User: How can a nanobody grip a helical surface where acidic side chains lie beside greasy ones? The target is a DEK C-terminal domain-containing protein from Trichonephila.

Target: MYKNALKEDLIRVVEDLDGTVESTDTIAKLKTKIEKSSTFESDPDFVKTLIQNCIDERVSRNEREATLEKQKVELA

Starting nanobody: QVQLVESGGGLAQAGGSLRLSCAASGRTSSIRIMAWFRQPPGKEREFVAAGLWSRSSTYYADSVKGRFTISRDNAKNTVYLQMNSLKPEDTAVYYCAALEKLSSPTEGNFDYWGQGTQVTVSS

Co-folded model of the target and the binder:
């Protein structure tokens, strides 16, 4: 379920599930918050989808930012 | 009670663009997920896109990824579907739907539906 997830992805998932994220939360604590959510209890496949979507959006954002940075260097 | 009204449908050429709108009214604070579905001629209604009402997370059917974008204007309680690179296969009645809980955006889970707006893409 958490393959390739970073801490920032888990933070977004907890927030999407209307959970509270503390600055001191570890990855393990974030996973516990996800797995204790009412959404996970009633629809765990949807939670898997939320996690994968957060990962995919981060990867896409990073690729777009890398492309823009390369273009700015080429124009300099 | 939530009412949903779609607009922006019409005729487009293949390769063209259209932007659909879905205006929500009533008890919109209860909405958790907004989605677009479509029903092609002679086929069952199918999922197109969904977004969390108060968050940025979005989801797309594989057939529309990279071409369609769901977005919203919180001030207007309106959700949009930007449809680019249209194909004849995108021809369908497009429906807006709203779900009051965080749950899989399957057709049977949605609480409210709009009337639909026709999109026709000619080759």
């Amino acid at each position: 379920m958490y393959k390739n997830a970073l801490k920032e992805d888990l933070i977004r998932v907890v927030e999407d599930l209307d959970g509270t994220v503390e600055s001191t939360d570890t990855i393990a604590k974030l996973k516990t918050k996800i797995e204790k959510s009412s959404t996970f209890e009633s629809d765990p496949d949807f939670v898997k989808t939320l996690i994968q979507n957060c990962i995919d959006e981060r990867v896409s954002r990073n690729e777009r930012e890398a492309t823009l940075e390369k273009q700015k260097v080429e124009l300099a | 009670q939530v009412q949903l009204v779609e607009s922006g449908g019409g005729l487009a050429q293949a390769g063209g663009s259209l932007r659909l709108s879905c205006a929500a009214s009533g008890r919109t604070s209860s909405i958790r997920i907004m989605a677009w579905f479509r029903q092609p001629p002679g086929k069952e209604r199918e999922f197109v896109a969904a977004g969390l009402w108060s968050r940025s997370s979005t989801y797309y059917a594989d057939s529309v990824k990279g071409r369609f974008t769901i977005s919203r204007d919180n001030a207007k309680n309106t959700v949009y579907l930007q449809m680019n690179s249209l194909k004849p296969e995108d021809t369908a009645v497009y429906y807006c739907a709203a779900l009051e809980k965080l749950s899989s955006p399957t057709e049977g889970n949605f609480d409210y539906w709009g009337q639909g707006t026709q999109v026709t893409v000619s080759s």

Advisor: It has to cover the nonpolar patches without burying charges that lack a partner. All structures and outcomes here are computed, with binding judged from modelled interfaces rather than measured. Numbering is sequential along each chain, not an antibody scheme. The template means the best design so far.

User: Following p.Tyr59Phe in CDR2, how does the binder compare with the start?

Advisor: It is predicted to bind far better, and becomes the template. Both rings rest on target Thr49, Leu50 and Asn53, so the contacts leave the gain unexplained. Perhaps the hydroxyl is costly to bury there.

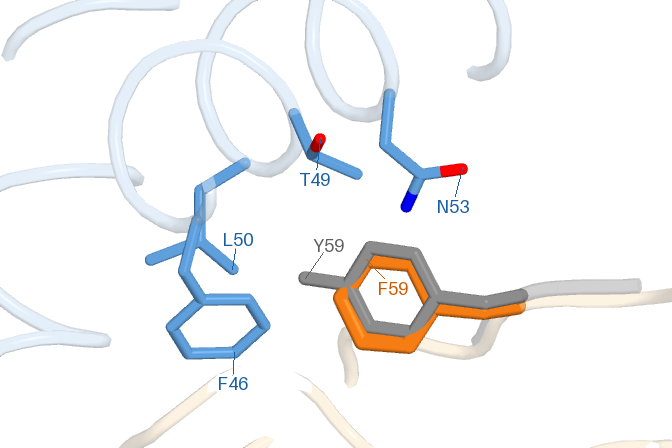
The p.Tyr59Phe substitution beside target Phe46, Thr49, Leu50 and Asn53, with the old side chain gray, the new orange and target residues blue. Here and below, any dashes link polar atoms that lie close in one sampled model; the text goes by what most predictions agree on, which may be fewer bonds.

User: What is the expected outcome of p.Ser103Leu with p.Phe110Val in CDR3?

Advisor: Likely improved, and both carry forward. Leu103, like serine, only grazes the target, and position 110 stays clear. Nearby, binder Leu102 gains a backbone hydrogen bond to target Thr39, and Ser104 settles against target Phe46, though binder Thr58 loses hydrogen bonds. The loop may sit better, but neither substitution can be credited alone.

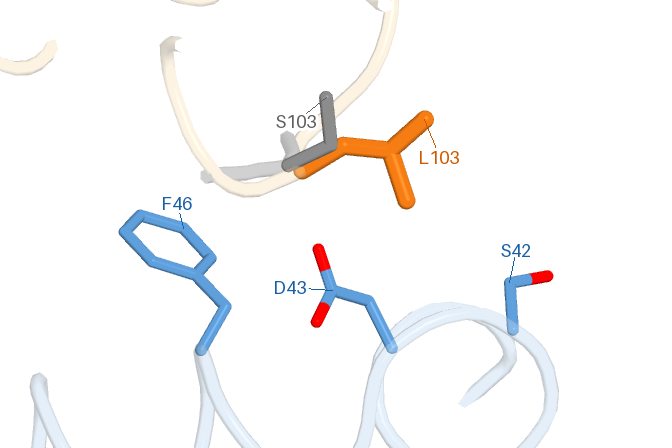
The p.Ser103Leu substitution beside target Ser42, Asp43 and Phe46.

User: Which binds more strongly, the template or p.Arg32Leu with p.Phe59Asp?

Advisor: The template, by a wide predicted margin. The design finds no reliable pose. It removes CDR1's positive charge near target Asp18 and puts a carboxylate where a ring covers target Leu50, both plausibly costly.

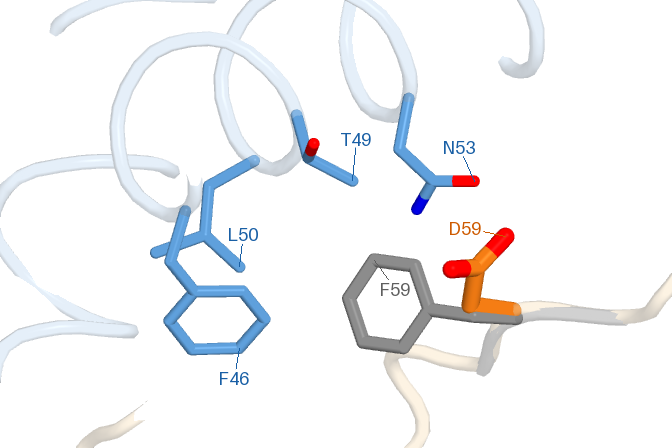
The p.Phe59Asp substitution, laid onto the template's pose, near target Thr49, Leu50 and Asn53.

User: What do p.Arg55Val, p.Ser56Gly, p.Leu102Asn and p.Pro105Tyr do to the complex?

Advisor: They weaken it greatly in the prediction, leaving its arrangement uncertain. In the template, Arg55 hydrogen-bonds to the target's Glu15 backbone, Leu102 covers target Leu17, and Pro105 meets target Phe46. With all these changed, the blame cannot be divided.

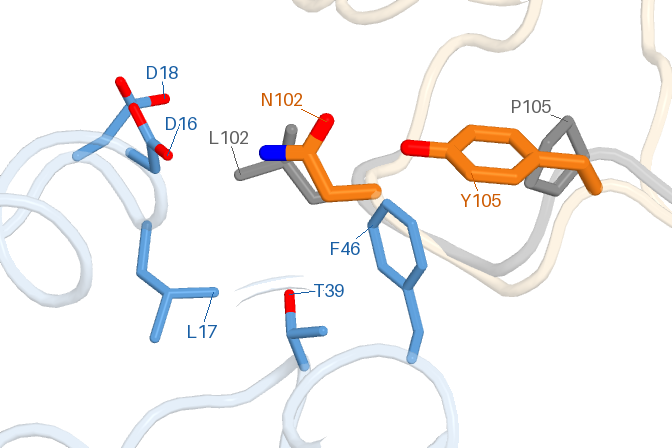
The p.Leu102Asn and p.Pro105Tyr substitutions, laid onto the template's pose, near target Leu17, Thr39 and Phe46.

User: Does p.Arg55Glu with p.Ser104Asp bind more or less avidly?

Advisor: Much less avidly, the prediction says, with no trustworthy pose. Binder Arg55 lies against target Glu15 and Asp16, while Ser104 hydrogen-bonds to target Asp43. Acids at these positions probably face repulsion.

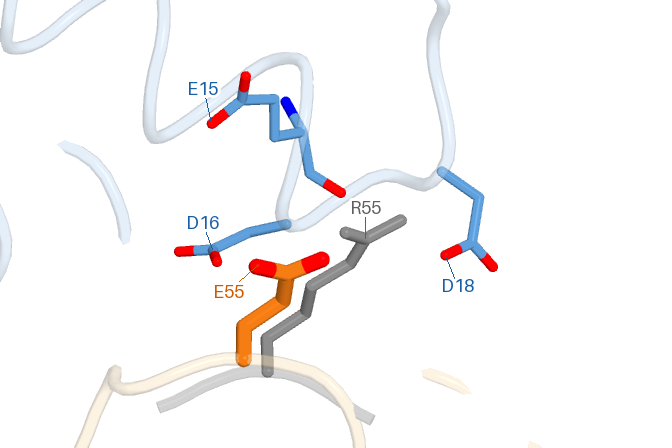
The p.Arg55Glu substitution near target Glu15, Asp16 and Asp18.

User: How does the binder compare after p.Arg55Tyr and p.Leu102Phe?

Advisor: It is predicted to bind far worse. Tyr55 makes none of arginine's contacts. Phe102 keeps the backbone bond to target Thr39 and spreads across Asp16, Leu17 and Asp18, while binder Pro105 leaves target Phe46. A ring against acids may poorly repay those losses.

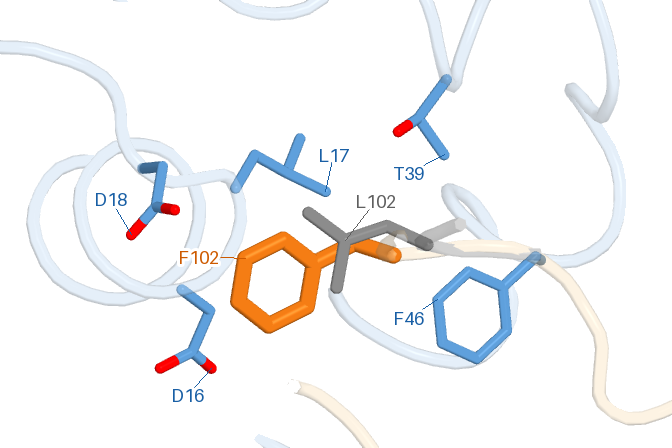
The p.Leu102Phe substitution beside target Asp16, Leu17, Asp18 and Thr39.

User: What is expected of p.Ser104Pro alone?

Advisor: Likely severely impaired, with no dependable pose. Serine hydrogen-bonds to target Asp43 through both backbone and side chain. Proline has neither an amide hydrogen nor a hydroxyl to offer, and may also distort the loop.

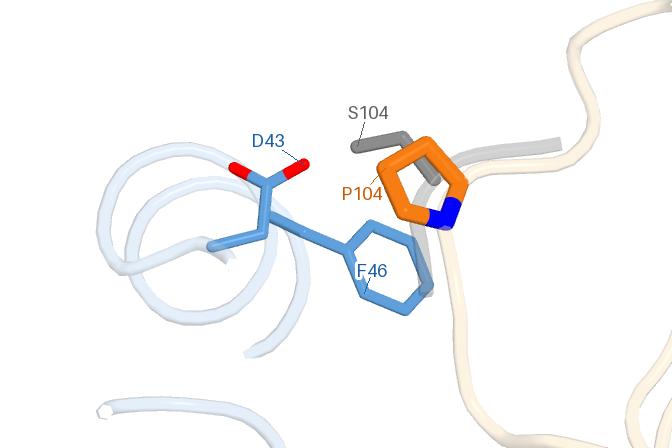
The p.Ser104Pro substitution near target Asp43 and Phe46.

User: How does p.Leu102Asn with p.Leu103Ile rank against the template?

Advisor: The template appears much stronger in the model. Asn102 keeps the backbone bond to target Thr39 but loses leucine's packing on Leu17 and Thr39. Ile103 leans on target Asp43, and binder Ser104 slips off target Phe46. Lost nonpolar cover is a plausible cause.

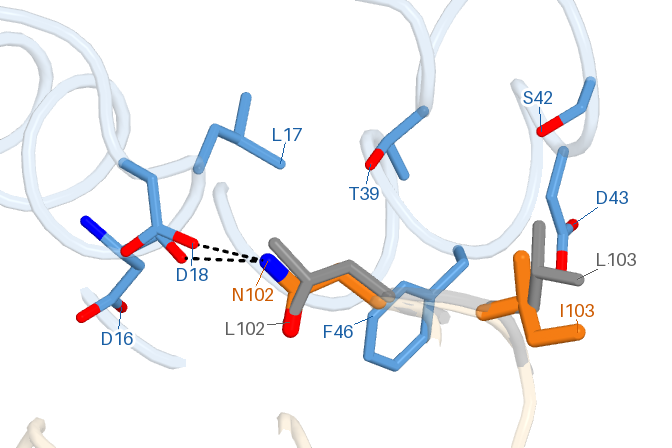
The p.Leu102Asn and p.Leu103Ile substitutions near target Leu17, Thr39, Asp43 and Phe46.

User: What do p.Arg32Pro and p.Phe59Leu do to the complex?

Advisor: They are predicted to weaken it. Pro32 gives up a marginal contact with target Asp18. Leu59 touches target Phe46 and Asn53 but leaves Thr49 and Leu50, so it may cover this helix less well than the ring.

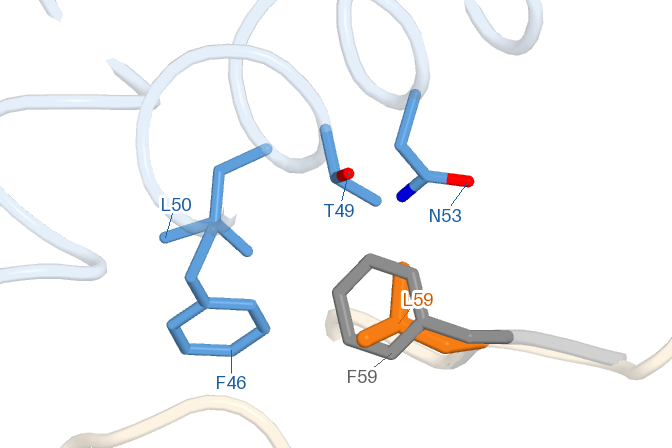
The p.Phe59Leu substitution beside target Phe46, Thr49, Leu50 and Asn53.

User: Is p.Ser57Asp with p.Phe59Met more or less avid?

Advisor: Less avid, as modelled. Binder Asp57 forms a salt bridge with target Arg12, but brings a like charge close to Asp16, serine's former hydrogen-bond partner. Met59 shifts to target Phe46 and Thr49. Repulsion may contribute, despite new salt bridges from binder Arg55.

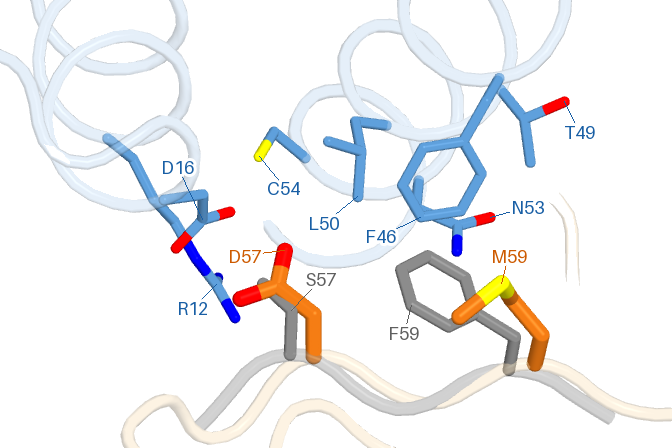
The p.Ser57Asp and p.Phe59Met substitutions near target Arg12, Asp16, Phe46 and Thr49.

User: Following p.Leu52Asn and p.Ser57Gly in CDR2, how does the binder compare?

Advisor: Predicted binding is far worse. Asn52 only brushes target Asp16, where leucine packs, and Gly57 loses serine's hydrogen bonds to target Arg12 and Asp16. Together they seem to release this part of the loop.

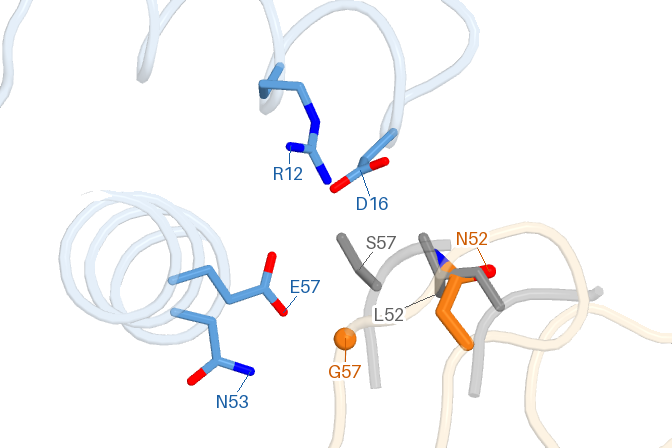
The p.Leu52Asn and p.Ser57Gly substitutions near target Arg12, Asp16 and Asn53.

User: What is the outlook for p.Arg32His, p.Phe59Leu, p.Leu102Asn and p.Ser104Asp?

Advisor: Likely heavily impaired, and the model cannot place the binder reliably. The design alters the residues covering target Leu17 and Leu50 and sets an acid beside target Asp43. Any of these could matter.

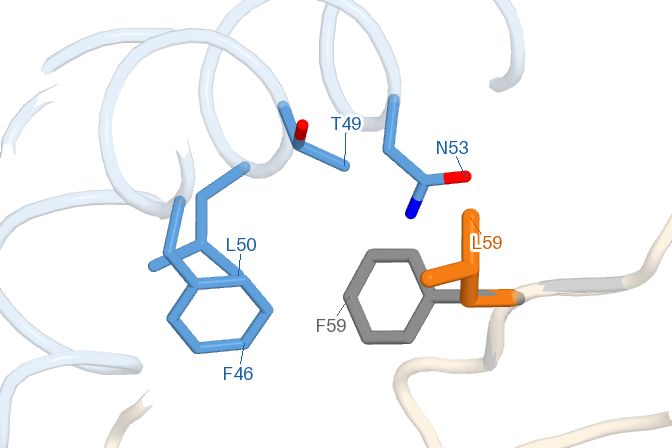
The p.Phe59Leu substitution, laid onto the template's pose, near target Phe46, Thr49 and Leu50.

User: Which is stronger, the template or p.Ser54Arg, p.Ser56Gly, p.Phe59Tyr and p.Leu103Ser together?

Advisor: The template is predicted to be far stronger. Positions 54 and 56 only skim the target, and Tyr59 keeps the ring's contacts, adding target Phe46. Binder Leu102 loses its bond to target Thr39, and Ser104 its packing on Phe46. Reversing earlier substitutions at 59 and 103 may undo their gains.

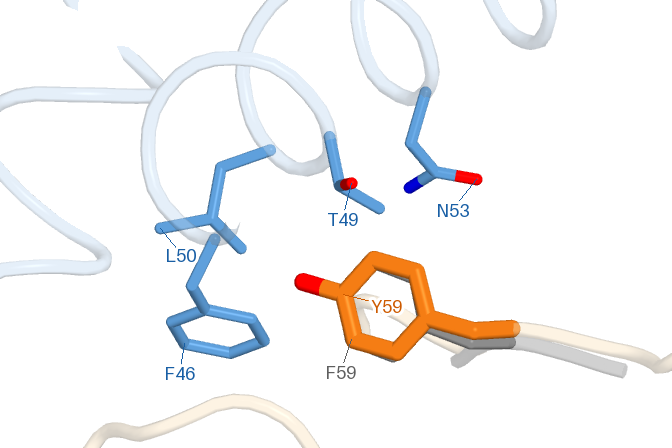
The p.Phe59Tyr substitution beside target Phe46, Thr49, Leu50 and Asn53.

User: What do p.Ser54Arg, p.Ser57Asn, p.Phe59Met and p.Glu100Ser do to the complex?

Advisor: They strengthen it in the prediction, giving a new template. Binder Asn57 gives up target Arg12 but hydrogen-bonds to Asp16, Asn53 and the backbone of Leu50, also packing on Leu50. Met59 moves to target Phe46, while positions 54 and 100 make no lasting contact. A neutral amide, able to donate and accept, plausibly suits this spot, though its effect is not isolated.

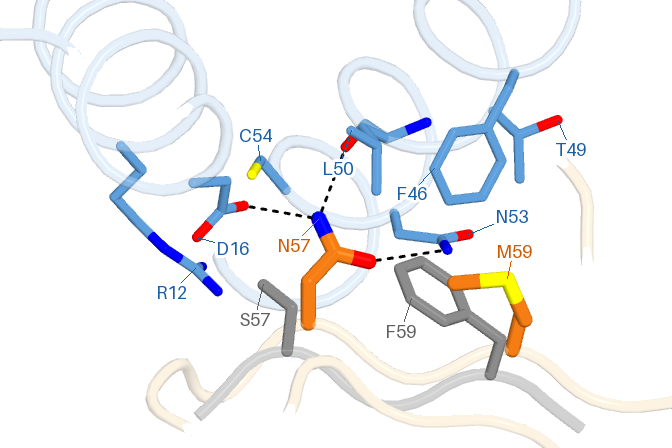
The p.Ser57Asn and p.Phe59Met substitutions near target Asp16, Phe46, Leu50 and Asn53.

User: Does p.Arg55Tyr with p.Pro105Phe bind more or less avidly than this template?

Advisor: Far less avidly, by prediction. Tyr55 keeps arginine's contacts and adds a hydrogen bond to target Asp18, and Phe105 still meets target Phe46. However, the positive charge is gone, and binder Asn57 and Leu102 lose bonds to target Leu50 and Thr39. The bulky rings may displace their neighbours.

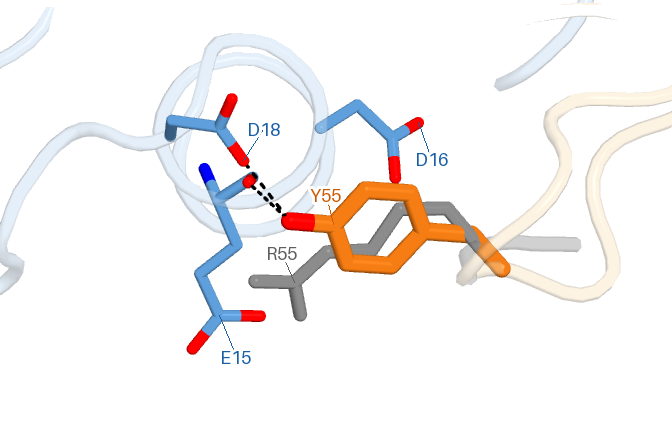
The p.Arg55Tyr substitution beside target Glu15, Asp16 and Asp18.

User: How does the binder compare after p.Leu52Met, p.Met59Tyr, p.Leu103Ser and p.Ser104Leu?

Advisor: It is expected to bind far worse. Met52 and Tyr59 add packing, and Ser103 hydrogen-bonds to target Asp43, but Leu104 loses serine's side-chain bond to that acid. Binder Asn57 loses bonds to target Leu50 and Asn53, and Leu102 to Thr39. Extra packing apparently fails to compensate.

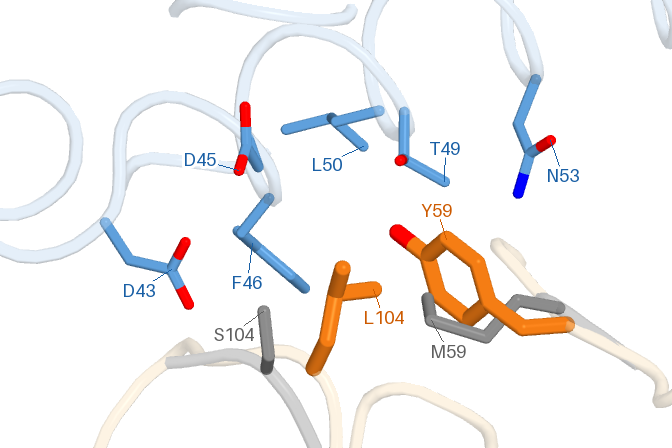
The p.Ser104Leu and p.Met59Tyr substitutions near target Asp43, Asp45, Phe46 and Thr49.

User: Which design is best overall?

Advisor: The one carrying p.Ser54Arg, p.Ser57Asn, p.Tyr59Met, p.Glu100Ser, p.Ser103Leu and p.Phe110Val. Its interface is confidently modelled, and it is predicted to bind far better than the start.

Final nanobody: QVQLVESGGGLAQAGGSLRLSCAASGRTSSIRIMAWFRQPPGKEREFVAAGLWRRSNTMYADSVKGRFTISRDNAKNTVYLQMNSLKPEDTAVYYCAALSKLLSPTEGNVDYWGQGTQVTVSS

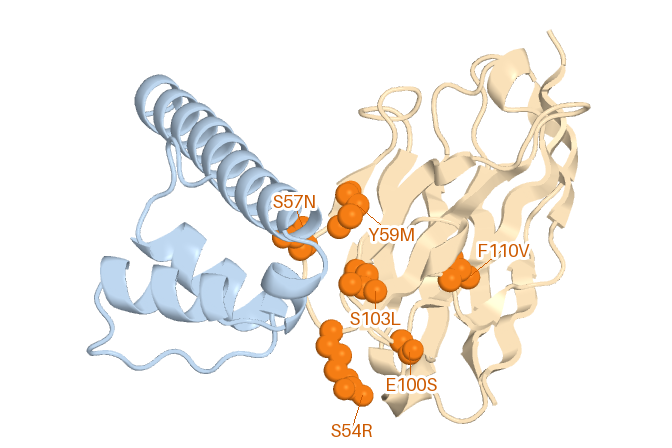
The final complex, target pale blue and binder pale orange, with side chains that differ from the start as orange spheres.

User: What does this target want from a binder?

Advisor: The predictions favor arginines at binder positions 32 and 55, facing target Glu15, Asp16 and Asp18, and neutral hydrogen bonders at 57 and 104: asparagine between target Asp16 and Asn53, serine at Asp43. They favor nonpolar cover from binder Leu52 near target Leu50, Leu102 on Leu17, and Ile33 and Pro105 around Phe46. At 59, phenylalanine is favored over tyrosine, and methionine works alongside Asn57. Leu103 accompanies the better designs despite little contact.

They disfavor acids at 55, 57, 59 or 104, proline at 104, asparagine at 52 or 102, and aromatic rings at 55, 102 or 105. Only the substitutions p.Tyr59Phe and p.Ser104Pro are seen alone, so the other preferences are inferred from combinations.